Interviewer: The target is the bacterial outer membrane protein TolC: MRQAVAESERAREALEAAQLELGSRVYEQYRAMTEGALRISALEQAVRSAEQVVKSSRMSFKGGVRSIVDVLNAEQQHVTALRDLAQARYAYLLAQVRLQSLAGKDRWATVDQANAYLTP

The starting design is a 92-residue minibinder: MSKKKKGKISEEDLEEIQEELDSLLKILDSYNSIIDDFIEAYKKKLKKKKDDDDEEDDEEDIKVLKKFNKKFEEDKKIIKQIKKEIDEEEKQ

Structure prediction before any mutation:
Amino acid sequence: MRQAVAESERAREALEAAQLELGSRVYEQYRAMTEGALRISALEQAVRSAEQVVKSSRMSFKGGVRSIVDVLNAEQQHVTALRDLAQARYAYLLAQVRLQSLAGKDRWATVDQANAYLTP
Amino acid sequence: MSKKKKGKISEEDLEEIQEELDSLLKILDSYNSIIDDFIEAYKKKLKKKKDDDDEEDDEEDIKVLKKFNKKFEEDKKIIKQIKKEIDEEEKQ
């Protein structure tokens, strides 16, 4: 009786500690995903802004008001923004997969199965 | 079609990003080609002209154009590295 109660209390404490650790890891991945979404939004704005600068620079170049260097600077900024956006989208997708894995039912089901084993 | 599996990025999403990166590589190749054409035009102008002032401006423009070619080649290297990382993630 007393030994079985003590083992039940240790199992509950181990389950509680595992749940807290998983919760902390899920929170960290949630933050990474939120920060990733903000980065994508900022880069989408940067792409739109760079595209307008390219259009303006090309028009000014055709009108003889700006040099080819101005056009090339604008083109470079546009390519950099597009590249950074693609990389940020990949990083965001990777963060989503990691969050789904940490929150996956297999981990919670394993904890639930261990708990069921300990309570005959 | 493959099964949907939690814990993996969908092949459709990865393919979409790869297509965007391939489009950027084509754009960068086009920029390098256009810049090479400008450099050749300036070199022809230099061979016909003998004014030192105009000649110095044209030589500086060639240097700037070559610098942009180098920048776009670096961009291609970065994009190819990103594509390689995505390919490696698919193989895990």

How does it sit?

Designer: None of these binders has been made or tested, so all structures and binding effects are predictions. Two binder helices lie along a helical stretch of the target, from Ile68 to Val97. The first presents mostly hydrophobic side chains, while its Glu20 forms a salt bridge with target Arg89 and its Tyr31 hydrogen-bonds to target Glu75. The second adds more packing, and its Asp75 pairs with target Arg83. This design is the current lead.

Interviewer: Give a verdict on I9M, L24M and L28I together: tighter, looser or the same?

Designer: Much looser, by prediction. In the lead, loop residue Ile9 rests on target Leu93, Leu94 and Val97. Along the first helix, Leu24 meets target Leu82 and Arg83, and Leu28 meets target Val79. The variant has no reliable docked position. All three substitutions stay hydrophobic, so shape may matter here.

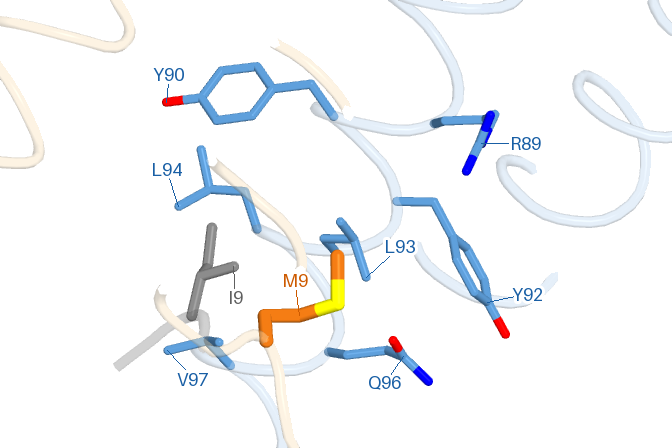
I9M laid onto the earlier pose near target Leu93, Leu94 and Val97, with the old side chain gray, the new one orange and target residues blue. Only one of the repeated predictions is pictured each time, with dashes for its possible hydrogen bonds; the text counts only contacts that most of the models share.

Interviewer: Which way do K8P and F72I shift affinity?

Designer: Sharply downward, in the model. Binder Lys8 only grazes target Val97, while Phe72, in the second helix, lies against target Gln76. The variant cannot be placed with confidence. Proline restricts the loop and isoleucine lacks a flat ring, so either could be responsible.

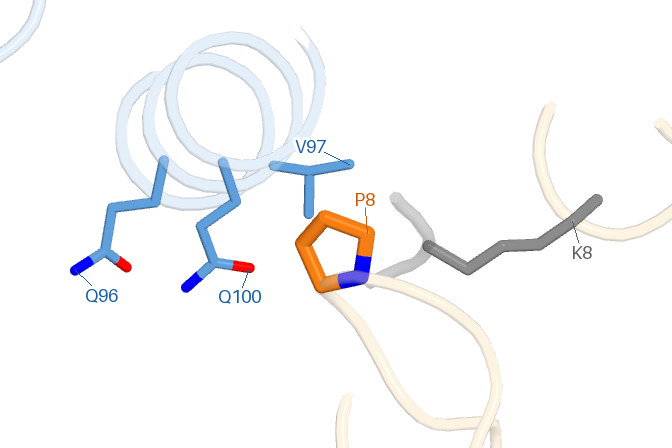
K8P laid onto the earlier pose near target Gln96, Val97 and Gln100.

Interviewer: Are F72M and I78R likely to harm binding?

Designer: Yes, severe harm is predicted, with no dependable pose. Besides removing the ring beside target Gln76, this replaces binder Ile78, which leans on target Arg83. An arginine there could repel the target's own positive charge.

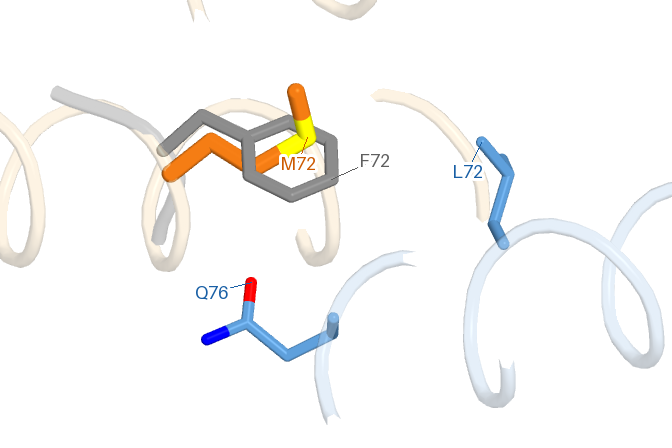
F72M laid onto the earlier pose near target Leu72 and Gln76.

Interviewer: Tighter or looser with L28M and K71D?

Designer: Looser, as computed. Binder Met28 touches target Val79 as leucine does, and Asp71 brushes target Gln76 as lysine does. Binder Leu24 and Phe72 even gain contact with target Val79, so the contacts don't explain the decline.

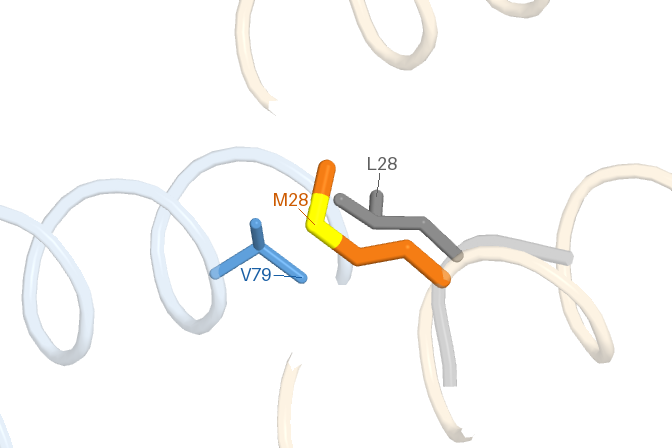
L28M beside target Val79.

Interviewer: Where does affinity go with F38A and L65Q?

Designer: It is expected to fall a long way. Binder Phe38 covers target Ile68, but alanine makes no steady contact. Binder position 65 moves from grazing target Leu72 to meeting Ile68 as glutamine. The pose shifts, and although binder Ile17 gains target Leu93, Tyr31 loses its hydrogen bond. The large ring may help hold this end in place.

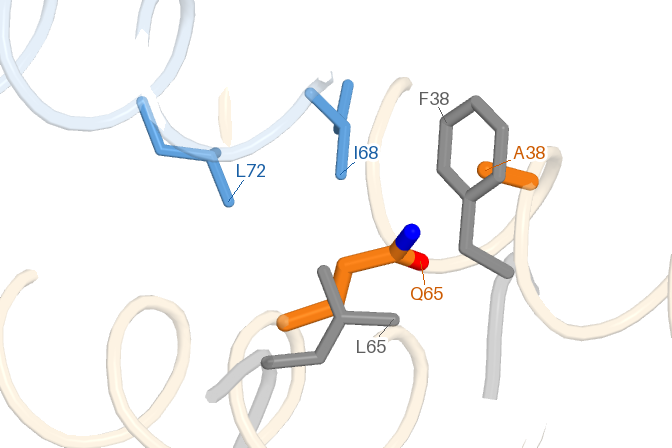
L65Q and F38A near target Ile68 and Leu72.

Interviewer: Would I17V and E89Q do damage?

Designer: Yes, a great deal, the prediction says. Binder Ile17 sits against target Arg89 and Tyr90, and binder Glu89 also touches that tyrosine. No convincing complex remains. Valine may be too short for this patch, though the lost charge could also contribute.

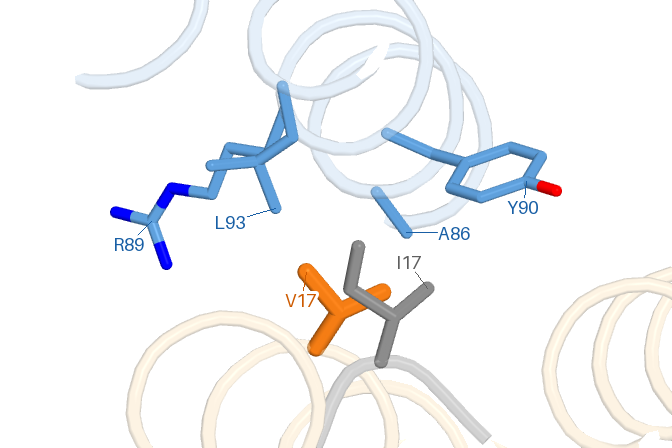
I17V near target Ala86, Arg89, Tyr90 and Leu93.

Interviewer: Your verdict on V64I, F68I and D75Y?

Designer: Predicted binding is far looser, and the pose is uncertain. In the lead's second helix, Val64 skims target Val69, Phe68 covers target Val69, Leu72 and Asn73, and Asp75 bonds to target Gln76 and Arg83. Tyrosine cannot form that salt bridge, and two added beta-branched side chains may suit the helix poorly.

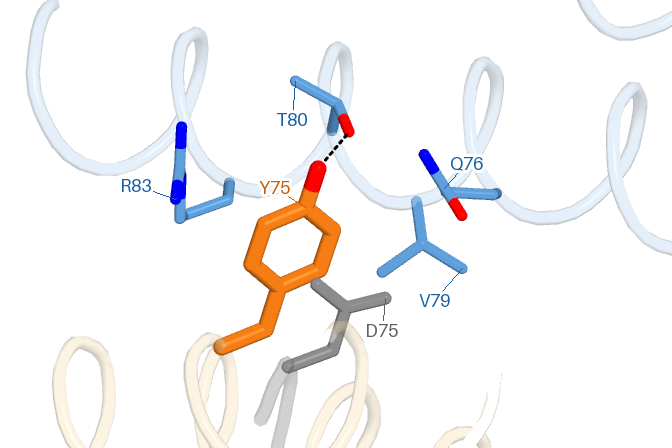
D75Y near target Gln76, Val79, Thr80 and Arg83.

Interviewer: In which direction do K8Y, D13L and F72Y move affinity?

Designer: Steeply down, in the calculation. These binder positions lie by target Val97, Leu93 and Gln76 respectively, and the variant finds no trustworthy placement. Leucine beside target Leu93 sounds compatible, and tyrosine only adds a hydroxyl to the ring, so the old contacts offer no clear explanation.

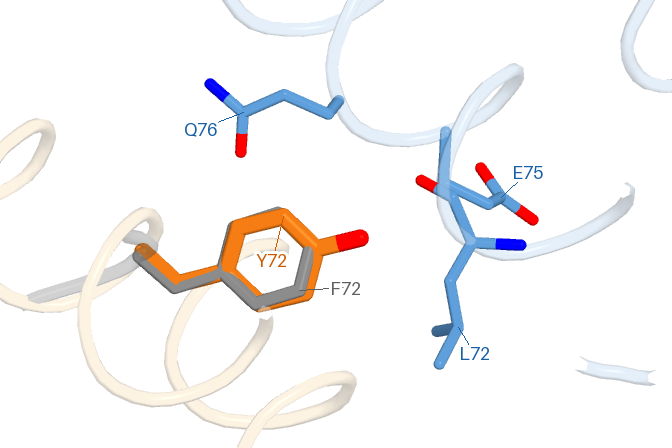
F72Y laid onto the earlier pose near target Leu72, Glu75 and Gln76.

Interviewer: Is pairing F72L with I86F harmful?

Designer: Very likely, since the model predicts a large loss and no settled pose. Binder Ile86 nestles against target Tyr90, where phenylalanine could be too bulky. Binder Phe72, by target Gln76, has now been replaced in several poor variants, though never alone.

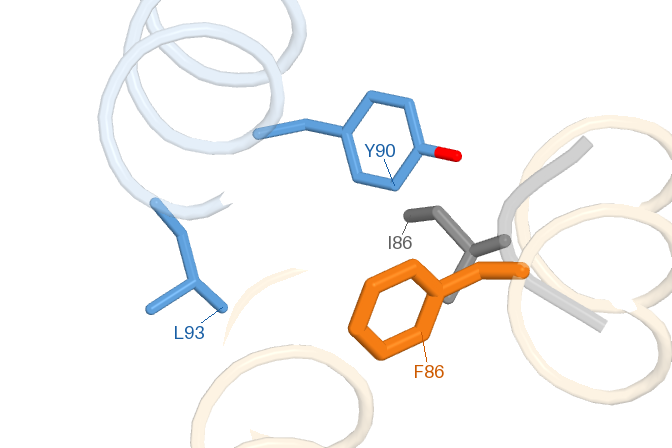
I86F near target Tyr90 and Leu93.

Interviewer: Do I17A and D75S make it tighter, looser or the same?

Designer: Far looser is the expectation. Alanine strips most of the binder side chain facing target Arg89 and Tyr90, while serine removes the charge facing target Arg83. The docking becomes unreliable, plausibly through both losses.

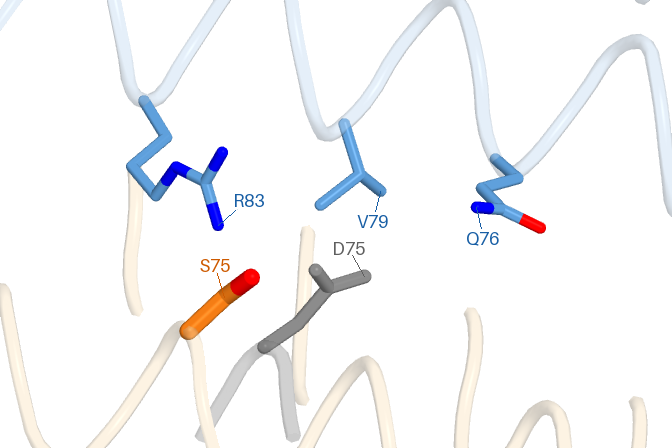
D75S near target Gln76, Val79 and Arg83.

Interviewer: What direction do you predict for G7A and I79S?

Designer: Upward; affinity likely rises. Binder Ala7 grazes target Val97 and Ser101 just as glycine does. In the second helix, Ile79 presses on target Arg83, whereas serine hardly reaches it. Binder Leu24 and Phe72 gain target Val79, while Tyr31 loses its hydrogen bond. A smaller residue may let the helices settle differently, but neither substitution is isolated. Both carry forward into the current lead.

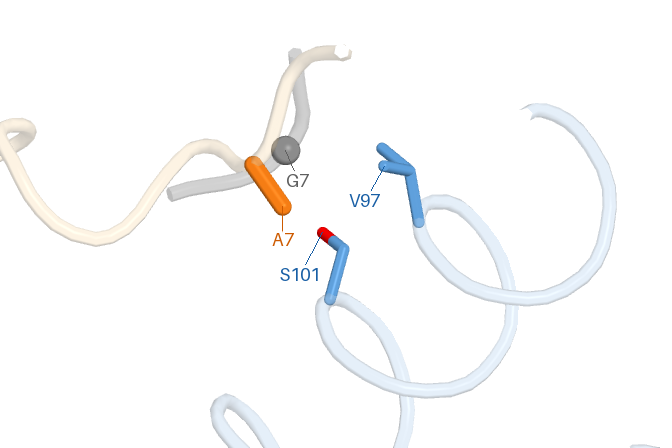
G7A near target Val97 and Ser101.

Interviewer: Are K5N and S79K likely to hurt?

Designer: Yes, badly, according to the model, which gives no firm pose. Binder Lys5 has no steady target contact, so suspicion falls on position 79. Lysine there puts a long, positive side chain near target Arg83.

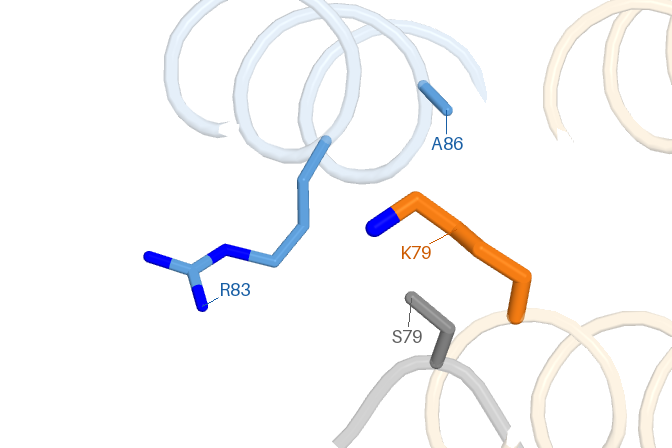
S79K near target Arg83 and Ala86.

Interviewer: What is the verdict on F68L and D75E?

Designer: Tighter, as modelled. Binder Leu68 keeps the ring's contacts with target Leu72 and Asn73. Binder Glu75 retains the salt bridge to target Arg83, but touches and hydrogen-bonds to Thr80 in place of the bond to Gln76. Binder Tyr31 also regains its bond to the target's Glu75. The longer acid may reach its partners more comfortably, though the pair shares the credit. Both join the current lead.

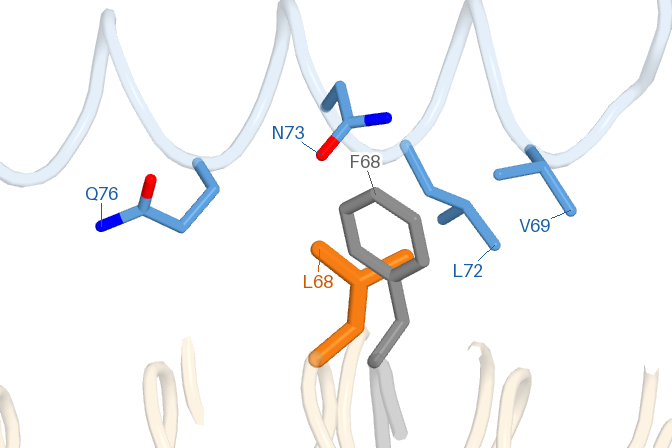
F68L near target Val69, Leu72, Asn73 and Gln76.

Interviewer: How does affinity shift with D13A, L21P and K71R?

Designer: Predicted affinity drops heavily. In the lead, binder Asp13 touches target Leu93, Leu21 meets Ala86, and Lys71 meets Gln76. The variant has no credible pose. Proline is the main suspect, because it lacks the backbone hydrogen donor needed in the middle of a helix.

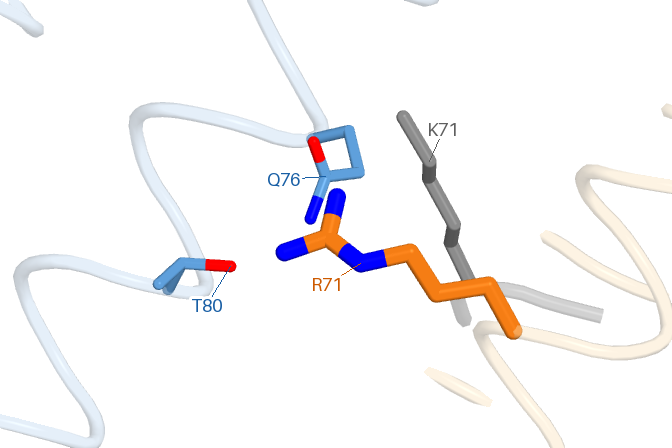
K71R laid onto the earlier pose near target Gln76 and Thr80.

Interviewer: Would I17L, I27Q and I35A be harmful?

Designer: No, they are predicted to help. All lie in the binder's first helix. Leu17 keeps target Arg89 and Tyr90 and adds Ala86. Gln27 brushes target His78 and Leu82 as well as Val79, while Ala35 largely withdraws from target Leu72. Elsewhere, binder Tyr31 gains that leucine, Ile34 gains target Ile68, and Ile9 gains target Tyr90. Leucine may fit better, and alanine may make room for its neighbors. All three enter the current lead.

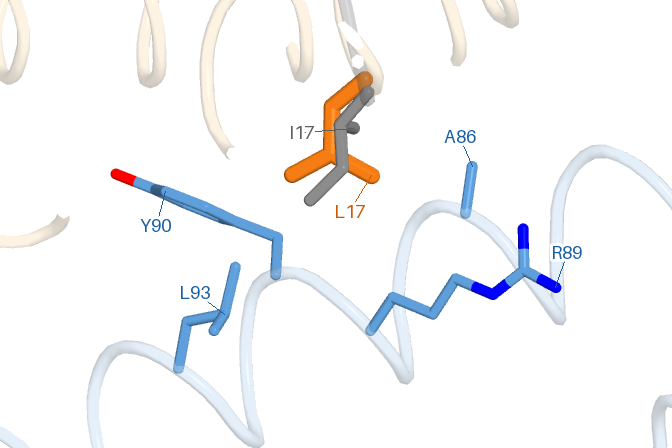
I17L near target Ala86, Arg89, Tyr90 and Leu93.

Interviewer: Tighter, looser or the same with D13N and I34T?

Designer: About the same, by prediction, so the lead stands. Binder Asn13 still touches target Leu93, and Thr34 still meets target Ile68 and Leu72. Binder Ile9 loses target Tyr90, Leu93 and Leu94, but binder Leu14 picks up Leu93 and Glu89 picks up Leu94, perhaps compensating.

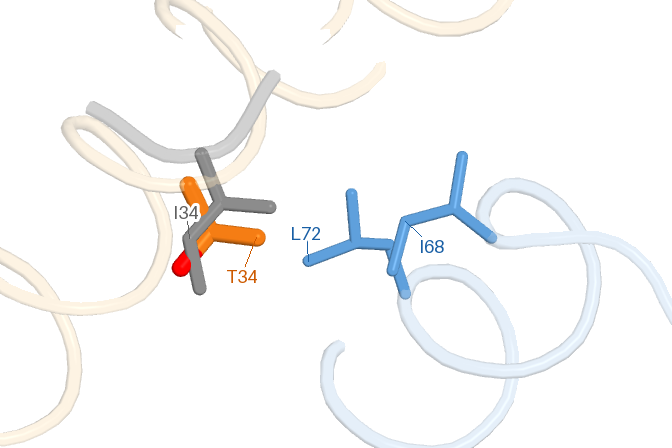
I34T near target Ile68 and Leu72.

Interviewer: Which way do A7G and I78L move affinity?

Designer: Neither way; it is likely about unchanged, and the lead stays. Binder Gly7 still skims target Val97 but loses light contact with Gln100 and Ser101. Binder Leu78 rests on target Arg83 as isoleucine does, while Leu17 loses target Ala86. This suggests Ala7 is not essential.

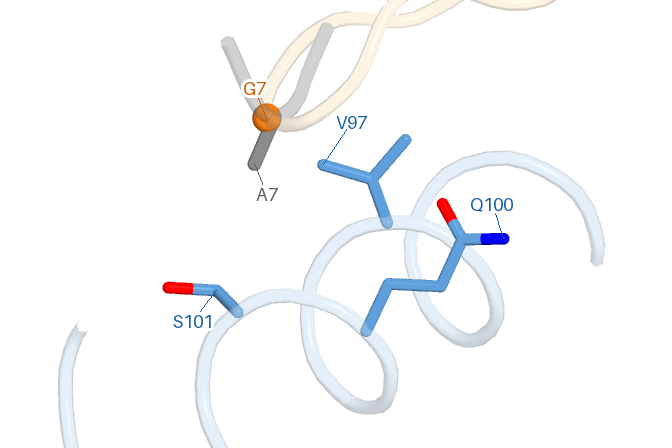
A7G near target Val97, Gln100 and Ser101.

Interviewer: Are L68S and I78W likely to impair binding?

Designer: Yes, greatly, as computed, and no clear pose emerges. Binder Leu68 spans target Leu72, Asn73 and Gln76, a surface serine is probably too small to cover. Tryptophan may also crowd target Arg83, where isoleucine and leucine both fit.

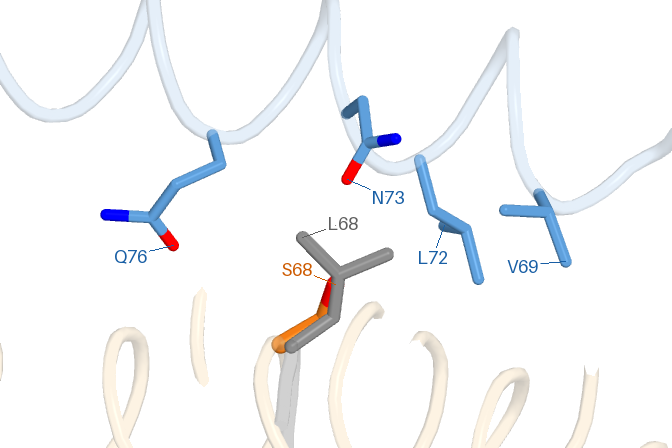
L68S near target Val69, Leu72, Asn73 and Gln76.

Interviewer: Which design is best overall?

Designer: The one carrying G7A, I17L, I27Q, I35A, F68L, D75E and I79S. It is predicted to bind far better than the start, with a confidently modelled interface. Its sequence is: MSKKKKAKISEEDLEELQEELDSLLKQLDSYNSIADDFIEAYKKKLKKKKDDDDEEDDEEDIKVLKKLNKKFEEEKKISKQIKKEIDEEEKQ

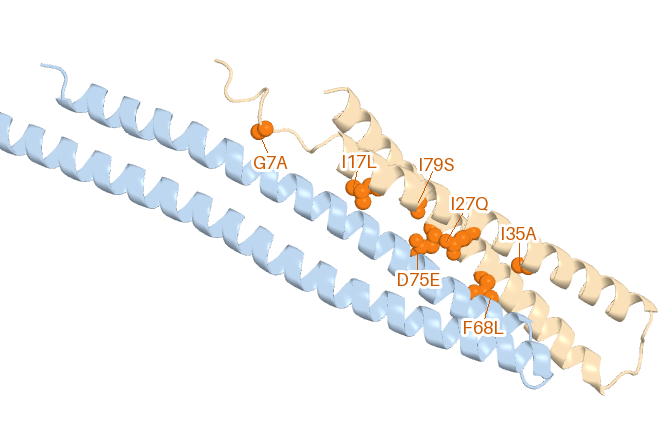
The whole final complex, with the target pale blue, the binder pale orange and side chains that differ from the start as orange spheres.

Interviewer: What does this target want from a binder?

Designer: The predictions favor a long hydrophobic stripe. On the binder's first helix, that means Leu17 against target Ala86, Arg89 and Tyr90, leucines at 21, 24 and 28 continuing toward target Val79, and Phe38 on target Ile68. On the second, it means Leu68 and Phe72 around target Leu72 and Gln76, and medium aliphatic side chains at 78, 82 and 86 along target Arg83, Gln87 and Tyr90.

They also favor acids at binder 20 and 75, facing target Arg89 and Arg83, and binder Tyr31 bonding to target Glu75. Small residues at binder 35 and 79 are accommodated.

The changes to avoid appear to be positive charge or large rings beside target Arg83, proline within a helix, shrinking binder 17 or 38, serine at 68, and replacing Phe72. Because substitutions always come in groups here, each single-position preference remains an inference.